# Shaping a nanobody against a head-tail adaptor protein

The target was a head-tail adaptor protein from Mesorhizobium. Its site combined strands and loops: hydrophobic residues such as methionine, phenylalanine and leucine lay beside an acidic loop and the end of the chain.

Target sequence: MTGAGDLDRRIELQSATINNSADYNEEVLTWATYASPWAKMEFHSSTESEASARQYAEMGLFFTIRWRPGVDPKHRLIFEDGTYEILGRPREIGRRQFLKLQARLIE

The binder was a nanobody (VHH) of 115 residues, numbered here sequentially along the chain.

Starting binder: EVQLVESGGGLVQAGESLRLSCAASGSLAKFYIIGWYRQPPGKQREGVAAIFSRGSTVYAESVKGRFAISKANAKNTVYLQMNSLRPEDTAVYYCKVVQIGRSYWGQGTQVTVSS

Computed backbone of the complex, before any changes:
Amino acid sequence: MTGAGDLDRRIELQSATINNSADYNEEVLTWATYASPWAKMEFHSSTESEASARQYAEMGLFFTIRWRPGVDPKHRLIFEDGTYEILGRPREIGRRQFLKLQARLIE
Amino acid sequence: EVQLVESGGGLVQAGESLRLSCAASGSLAKFYIIGWYRQPPGKQREGVAAIFSRGSTVYAESVKGRFAISKANAKNTVYLQMNSLRPEDTAVYYCKVVQIGRSYWGQGTQVTVSS
Repeated sequence: MTGAGDLDRRIELQSATINNSADYNEEVLTWATYASPWAKMEFHSSTESEASARQYAEMGLFFTIRWRPGVDPKHRLIFEDGTYEILGRPREIGRRQFLKLQARLIE
Repeated sequence: EVQLVESGGGLVQAGESLRLSCAASGSLAKFYIIGWYRQPPGKQREGVAAIFSRGSTVYAESVKGRFAISKANAKNTVYLQMNSLRPEDTAVYYCKVVQIGRSYWGQGTQVTVSS
């Protein structure tokens, strides 16, 4: 089980904003950090197979943060210069105590 | 193209230590994540330890406190120090490196821990 003292890694959570260029009516995706929580990082077994050679960098990584509203599977996570997509819905642990995020390196 | 060669596996008794090495044919500095996986007999491959580009590490709960991952960029080598080995640690151990758009696996090295 995750305790508050286990949250010993800093991550950034980012959301995207679609901005239009005033000059060209073009949508531009801009990512901005909306939170920099402490997280517990876990390395779990995966049903990963030879398919990993055809997919990016799946490592079975999970990040657990204190519960917060508004974390969405469309957001992304930054850790140590790597950019990770969030796989699936964040999993609530306890009654609004923690959120567990599954992450996959995308850049 | 990156080639990975694992070494250091073998047969040991419970409680003993082993150090695995994974030598890369190119610079380790270009990989975002370098890690070790293992496949126990009759089980699915599972993550053991990983080291990230800035040196942070992560471990499976079953090996925390017993295993330590490290890298030597000058030698293009990543290591897994495995202490206090248990029969449950018996597996083929694989090195994996990850960069944008691609990952690479080593061929594996057998570790067998007898009681």

All structures and binding effects described here were computed, not measured.

In the starting model, the binder's CDR2 covered target M41 to F43, L61 and F79, and made polar contacts with target R9, E80 and D81. CDR1 and CDR3 reached target M59 and E107, while framework Y37 lay against target F43 and M59. Each variant was built on the best design so far, called the reference, and compared with it.

## CDR3 and the centre of CDR2

Predicted binding after S103A was on par with that of the reference. The CDR3 serine had made no lasting contact with the target, and the alanine rested against target A57. That small nonpolar contact apparently added little, and the mutation was not kept.

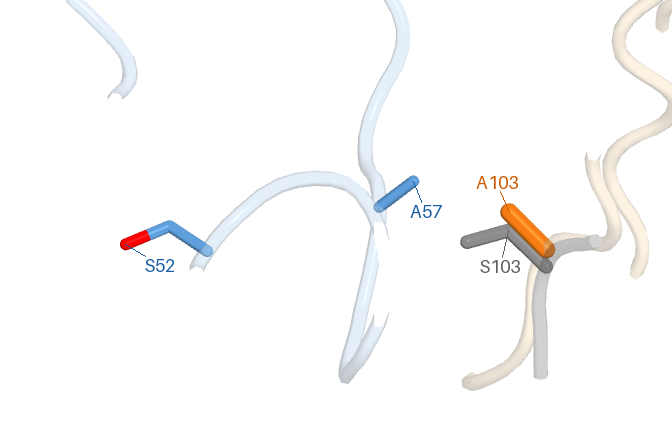
S103A near target S52 and A57, with the old side chain gray, the new one orange and target residues blue. Only one of the repeated predictions is pictured each time, with dashes for its possible hydrogen bonds; the text counts only contacts that most of the models share.

Following F52L with G101A, predicted affinity decreased sharply. Binder F52 had lain against target M41, L61, F79 and E80, whereas G101 in CDR3 had no steady partner. The variant could not be placed reliably on the target. Losing the aromatic ring was a plausible cause, but the two mutations could not be separated.

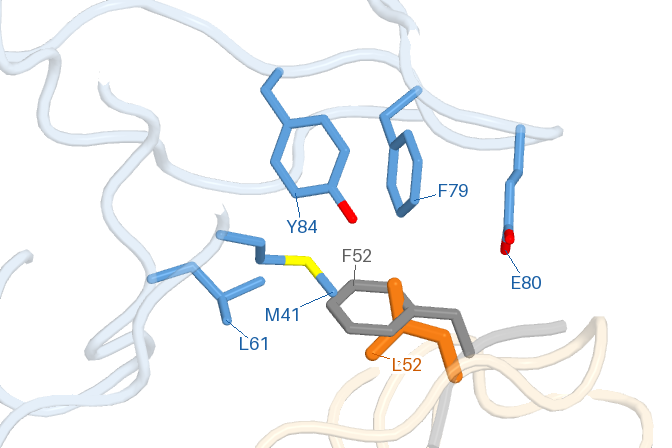
F52L with target M41, L61, F79, E80 and Y84.

Once F52W was made on its own, the modelled interaction was undermined. No trustworthy pose emerged to show what became of the phenylalanine's contacts. Tryptophan is also aromatic but larger, so the space among target M41, L61 and F79 may not have accommodated it.

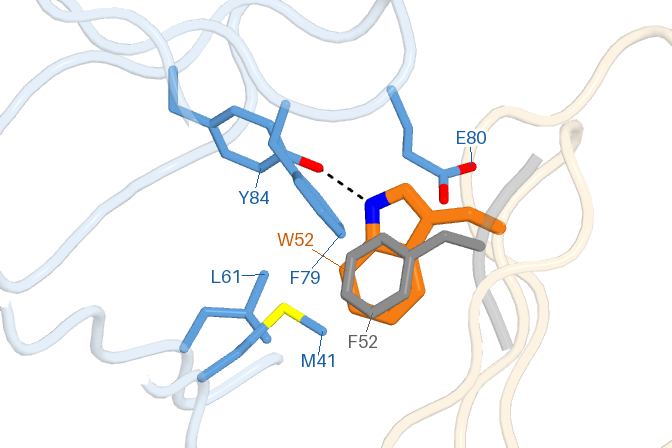
F52W with target M41, L61, F79, E80 and Y84.

Introduced together, G35S and F52N produced a large loss in predicted binding. Binder G35 had only grazed target M59, and the variant's placement was again uncertain. A polar asparagine would be a poor match for the hydrophobic surroundings of F52, although the serine may have contributed too. The starting design remained the reference.

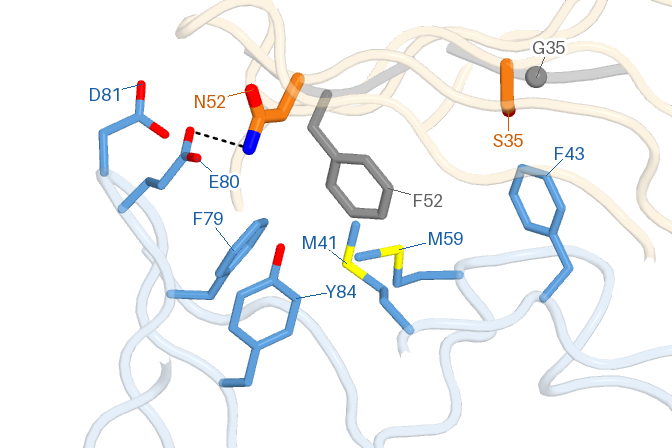
F52N and G35S with target M41, F43, M59, F79, E80, D81 and Y84.

## The CDR2 strands and neighbouring loops

Binding after V58I was predicted to be better than that of the reference. The binder's valine had touched target M41, E42 and F43. Isoleucine kept M41 and F43, and elsewhere binder K96 gained a contact with target E58. The extra carbon probably covered the two hydrophobic side chains more fully. This variant became the reference.

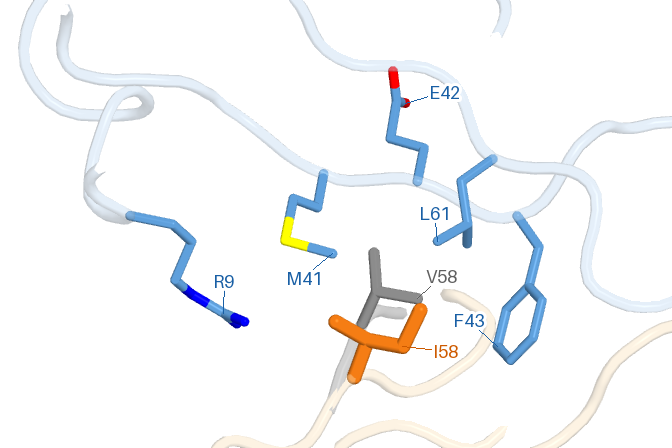
V58I with target R9, M41, E42, F43 and L61.

With Y32W and G101L, computed affinity fell steeply. Binder Y32 in CDR1 had rested on target D81, G82 and L105, while G101 had no stable contact. Both replacements added bulk and might have crowded the interface, but without a reliable pose neither could be singled out.

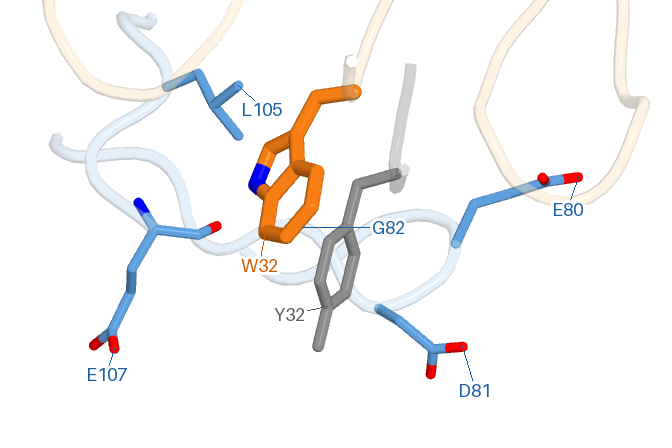
Y32W with target E80, D81, G82, L105 and E107.

F52T weakened the predicted interaction. Threonine formed a hydrogen bond to target E80 but gave up the ring's contacts with target M41, L61 and F79. Binder S53, R54 and S56 also lost hydrogen bonds to E80, although binder I58 gained a contact with target E42. The ring thus seemed both to cover the hydrophobic patch and to position the CDR2 turn.

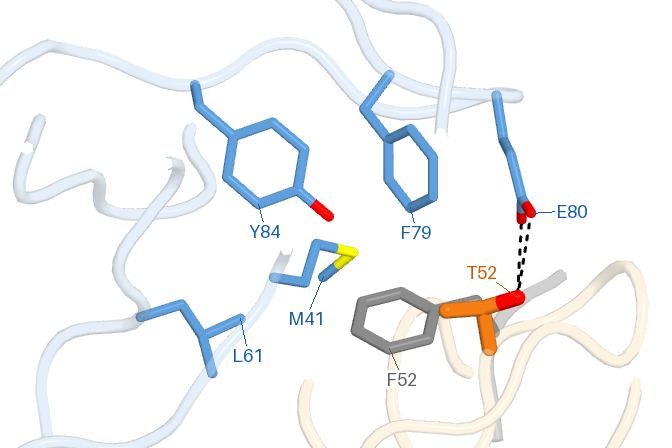
F52T with target M41, L61, F79, E80 and Y84.

Introducing Y59T produced no net change in predicted binding. The binder's tyrosine had only brushed target F43, and threonine made no persistent contact. This ring evidently mattered little to the interface, and the reference stayed as it was.

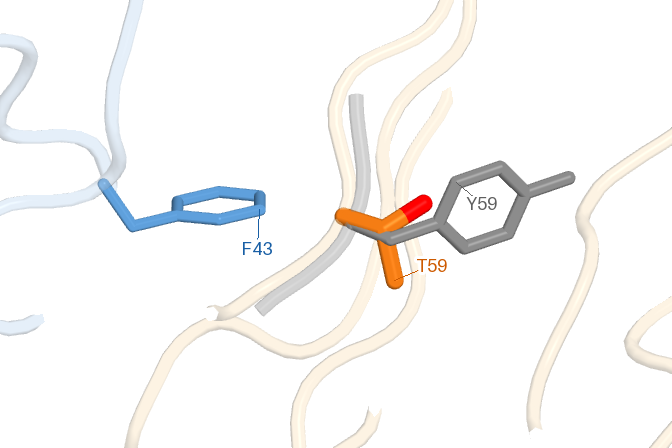
Y59T beside target F43.

After I58L, modelled binding was better than that of the reference. Leucine reached target E42 as well as M41 and F43, and the pose shifted. Binder S53 traded a hydrogen bond to the backbone of target E80 for a hydrogen bond and packing with target D81, while binder K96 left target E58.

Leucine and isoleucine are the same size, so the gain probably came from shape: leucine branches farther from the backbone and may have fitted this stretch of strand better. L58 was carried forward.

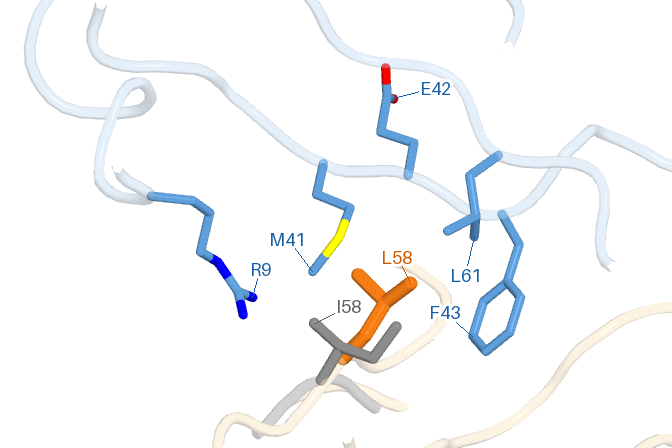
I58L with target R9, M41, E42, F43 and L61.

Predicted affinity decreased greatly following L58A. Alanine retained target M41 but no longer reached E42 or F43, and the backbone of binder S53 lost its hydrogen bond to target E80. New contacts, from binder E46 to target S45 and from binder S56 to target F79, did not compensate. A methyl group was apparently too short to cover this surface.

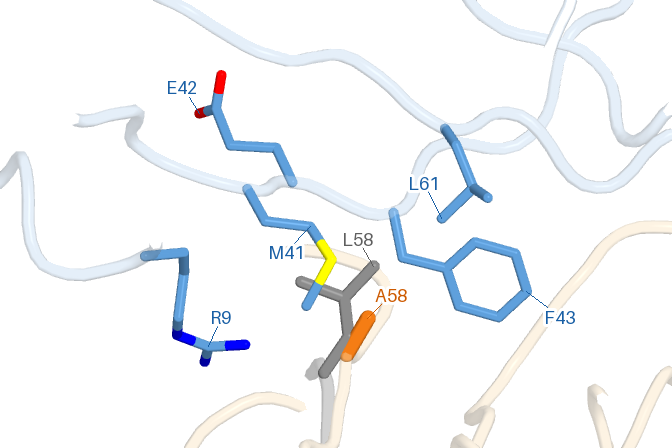
L58A with target R9, M41, E42, F43 and L61.

Once Y32T and G101A were made, the modelled interaction was severely undermined. Threonine kept the tyrosine's contact with target L105 but lost D81. Binder G101 had skimmed target Y56 and A57, and alanine skimmed A57 and L105 instead. Binder S53 also lost its backbone hydrogen bond to target E80 and its packing against D81. Every variant that replaced G101 fared badly, but each carried another mutation, so a need for glycine remained unproven.

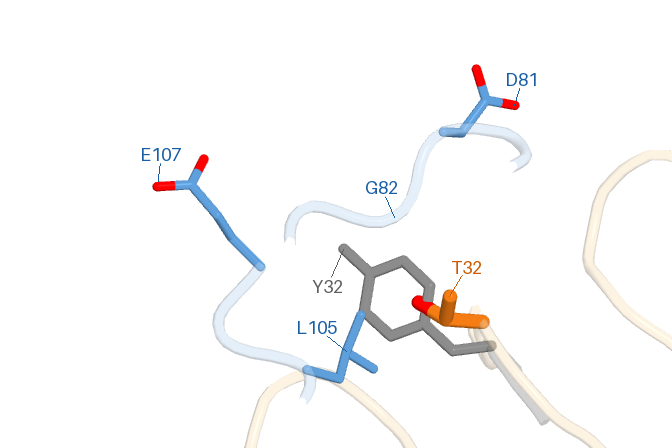
Y32T with target D81, G82, L105 and E107.

## The CDR2 turn and the acidic loop

S56K produced a large loss in computed binding. The binder's serine had hydrogen-bonded to target E80 through both backbone and side chain, whereas lysine merely lay against target F79 and E80. Binder S53 rearranged its bonding to E80 and let go of target D81. A positive charge beside an acidic loop looks attractive on paper, but the short hydroxyl's geometry seemed to matter more.

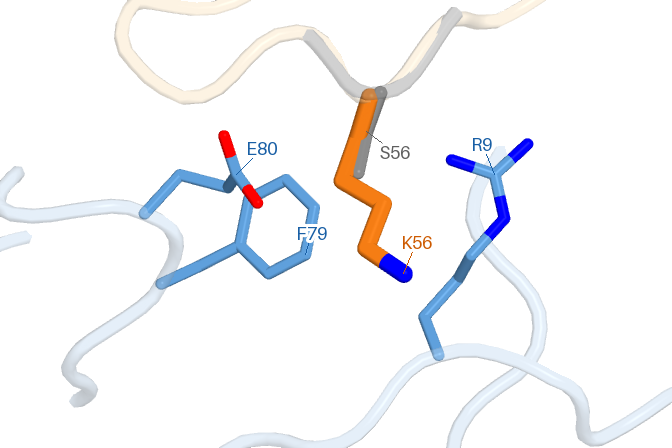
S56K with target R9, F79 and E80.

Predicted binding after F52I with G55S was far worse than that of the reference. Isoleucine touched the same target residues as phenylalanine: M41, L61 and F79. Binder G55 had lightly touched target E80, and serine made no steady contact. Binder S53 and R54 lost contacts with the acidic loop, while S56 gained target F79. Either the branched side chain or the loss of a flexible glycine could have distorted the turn.

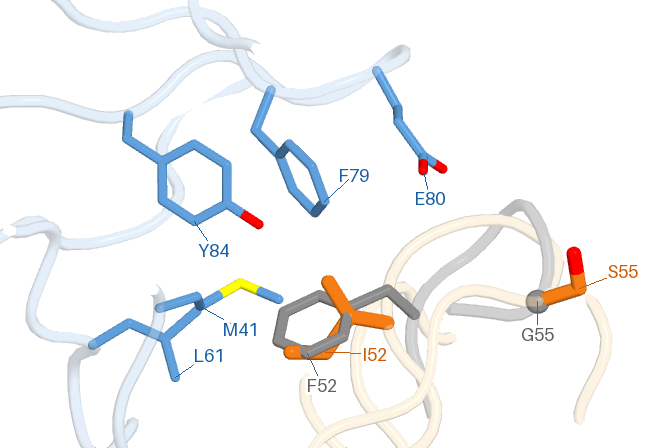
F52I and G55S with target M41, L61, F79, E80 and Y84.

Following R54Y, predicted affinity decreased. Tyrosine still lay against target E80 and D81, but lacked the arginine's salt bridge to D81 and its backbone hydrogen bond to E80. Binder S53 and S56 lost backbone hydrogen bonds to E80 as well. Packing alone apparently could not replace charge pairing here, and R54 was retained.

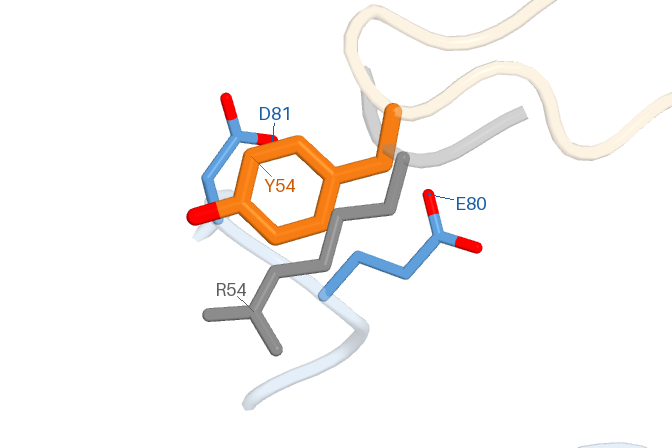
R54Y with target E80 and D81.

## The target's last strand and the hydrophobic patch

Once F31N and I100R were made, the modelled interaction was strengthened. Binder F31 had made no steady contact, whereas asparagine hydrogen-bonded to the backbone of target D81 and E107 and nestled against G82 and E107. Binder I100 had rested on target E107, and arginine only grazed target L105 and I106.

The pose shifted too. Binder G101 formed a backbone-to-backbone hydrogen bond with target L105, binder I33 moved from target M59 to L105, and binder Y37 gained target F43. Binder Y32 left L105, and S53 lost its backbone hydrogen bond to target E80. The new hydrogen bonds offered a plausible explanation, though neither mutation was tested alone. Both entered the reference.

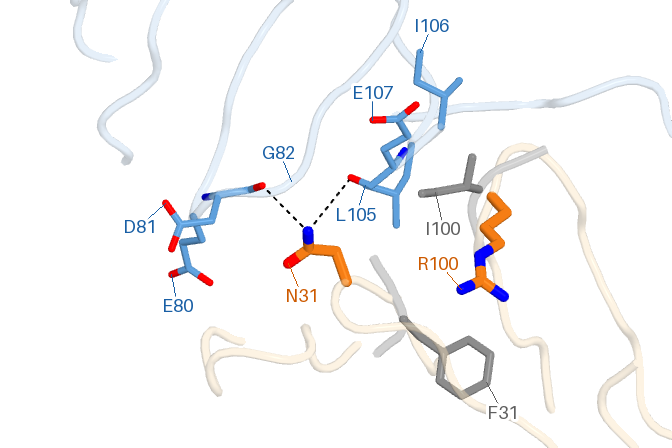
F31N and I100R with target E80, D81, G82, L105, I106 and E107, the old binder laid onto the new pose.

Introduced into this reference, A50K and V98F produced a loss in predicted binding. Lysine added target L61 to the alanine's contact with F43. Phenylalanine pressed against target R104 and L105, where valine had only brushed L105. However, binder Y37 lost target F43, and binder G101 lost its backbone bond to L105. The added bulk, or a charge in hydrophobic surroundings, may have displaced these contacts.

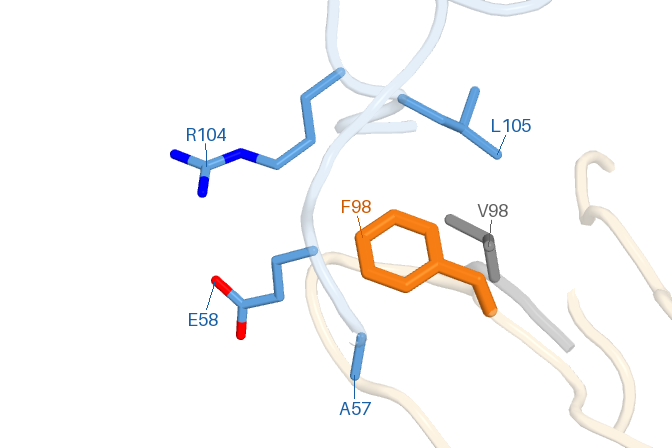
V98F with target A57, E58, R104 and L105.

Binding after L58V was predicted to be worse than that of the reference. Valine touched target M41, E42 and F43 just as leucine had, so the identity of the partners did not explain the difference. The result nevertheless agreed with the earlier variants at this position, suggesting that leucine fitted the same surface more closely.

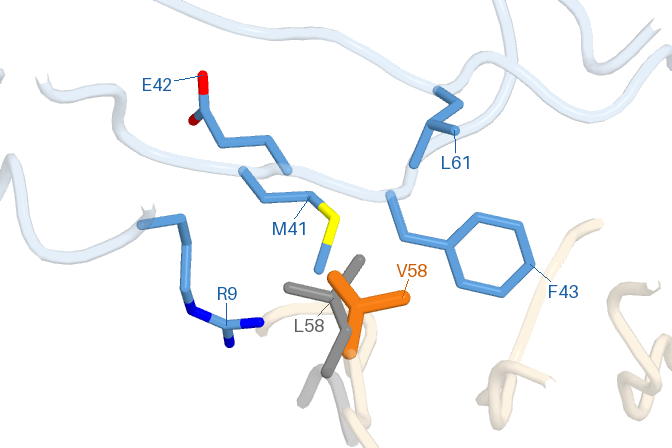
L58V with target R9, M41, E42, F43 and L61.

Following I33W, computed affinity was maintained. Tryptophan kept the isoleucine's contact with target L105 and also reached target L61. There seemed to be room for a large ring, but filling it brought no clear benefit, and I33 stayed.

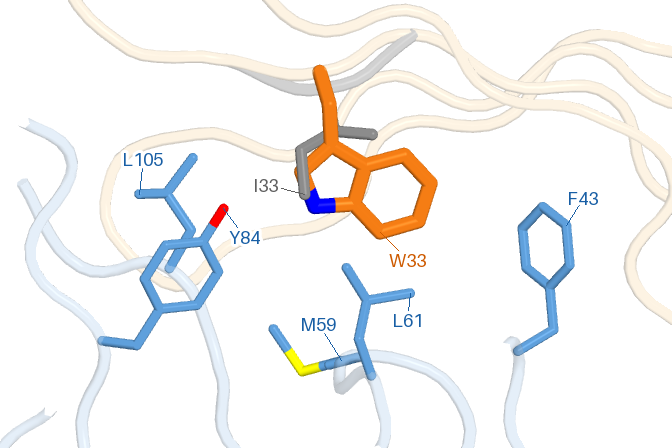
I33W with target F43, M59, L61, Y84 and L105.

With N31E and R102I, the predicted interaction was undermined. Glutamate lay against target D81, G82 and E107 but lost the asparagine's hydrogen bonds to the target backbone. Its charged side chain cannot donate such bonds and may have been repelled by the acidic neighbours. Binder position 102 had no lasting target contact before or after, which pointed toward N31E without isolating it.

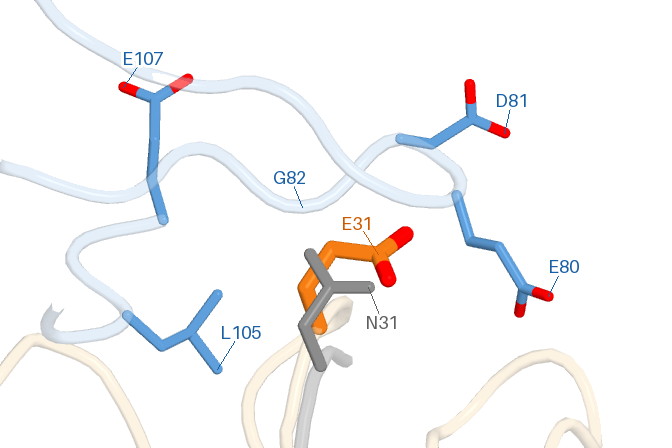
N31E with target E80, D81, G82, L105 and E107.

## The complex as a whole

The best design overall carried F31N, V58L and I100R. It was predicted to bind far better than the starting design, and its interface was modelled with confidence.

Final binder: EVQLVESGGGLVQAGESLRLSCAASGSLAKNYIIGWYRQPPGKQREGVAAIFSRGSTLYAESVKGRFAISKANAKNTVYLQMNSLRPEDTAVYYCKVVQRGRSYWGQGTQVTVSS

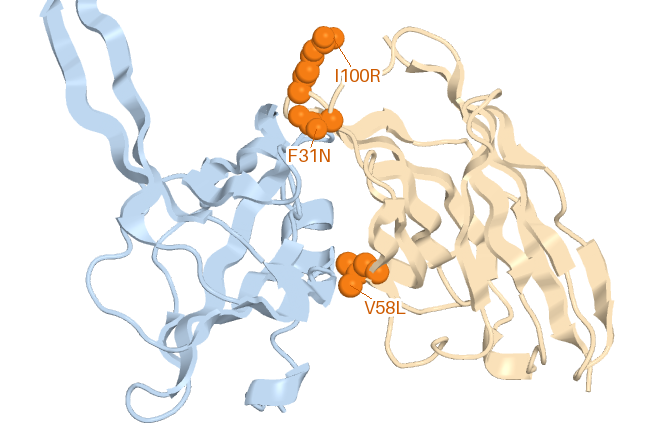
The final complex, with the target pale blue, the binder pale orange and side chains that differ from the start as orange spheres.

## What this target wants from a binder

The predictions favored well-fitted hydrophobic side chains at the centre. Binder position 52 did best with phenylalanine against target M41, L61 and F79; both tryptophan and threonine did worse. Position 58, over target M41 to F43, favored leucine, followed by isoleucine and valine, with alanine a large step down from leucine. Binder Y37 and A50 completed the cover of target F43, and Y37 also touched target M59.

Around this centre, the predictions favored specific polar contacts: arginine at binder position 54 to pair with target D81, and a small hydroxyl at 56 for target E80, alongside the backbone bond from binder T57 to target R9. At the target's last strand, they favored N31, a neutral hydrogen-bond donor, together with R100, in a pose where binder G101 bonded to the backbone of target L105.

The changes to avoid, according to the models, were shrinking position 58, replacing F52, lengthening S56 to lysine and trading R54 for an uncharged ring. Paired mutations also argued, less directly, against an acid at 31, bulk at 50 and 98, and replacing G55 or G101. Binder positions 33, 59 and 103 tolerated the substitutions tried without any predicted gain.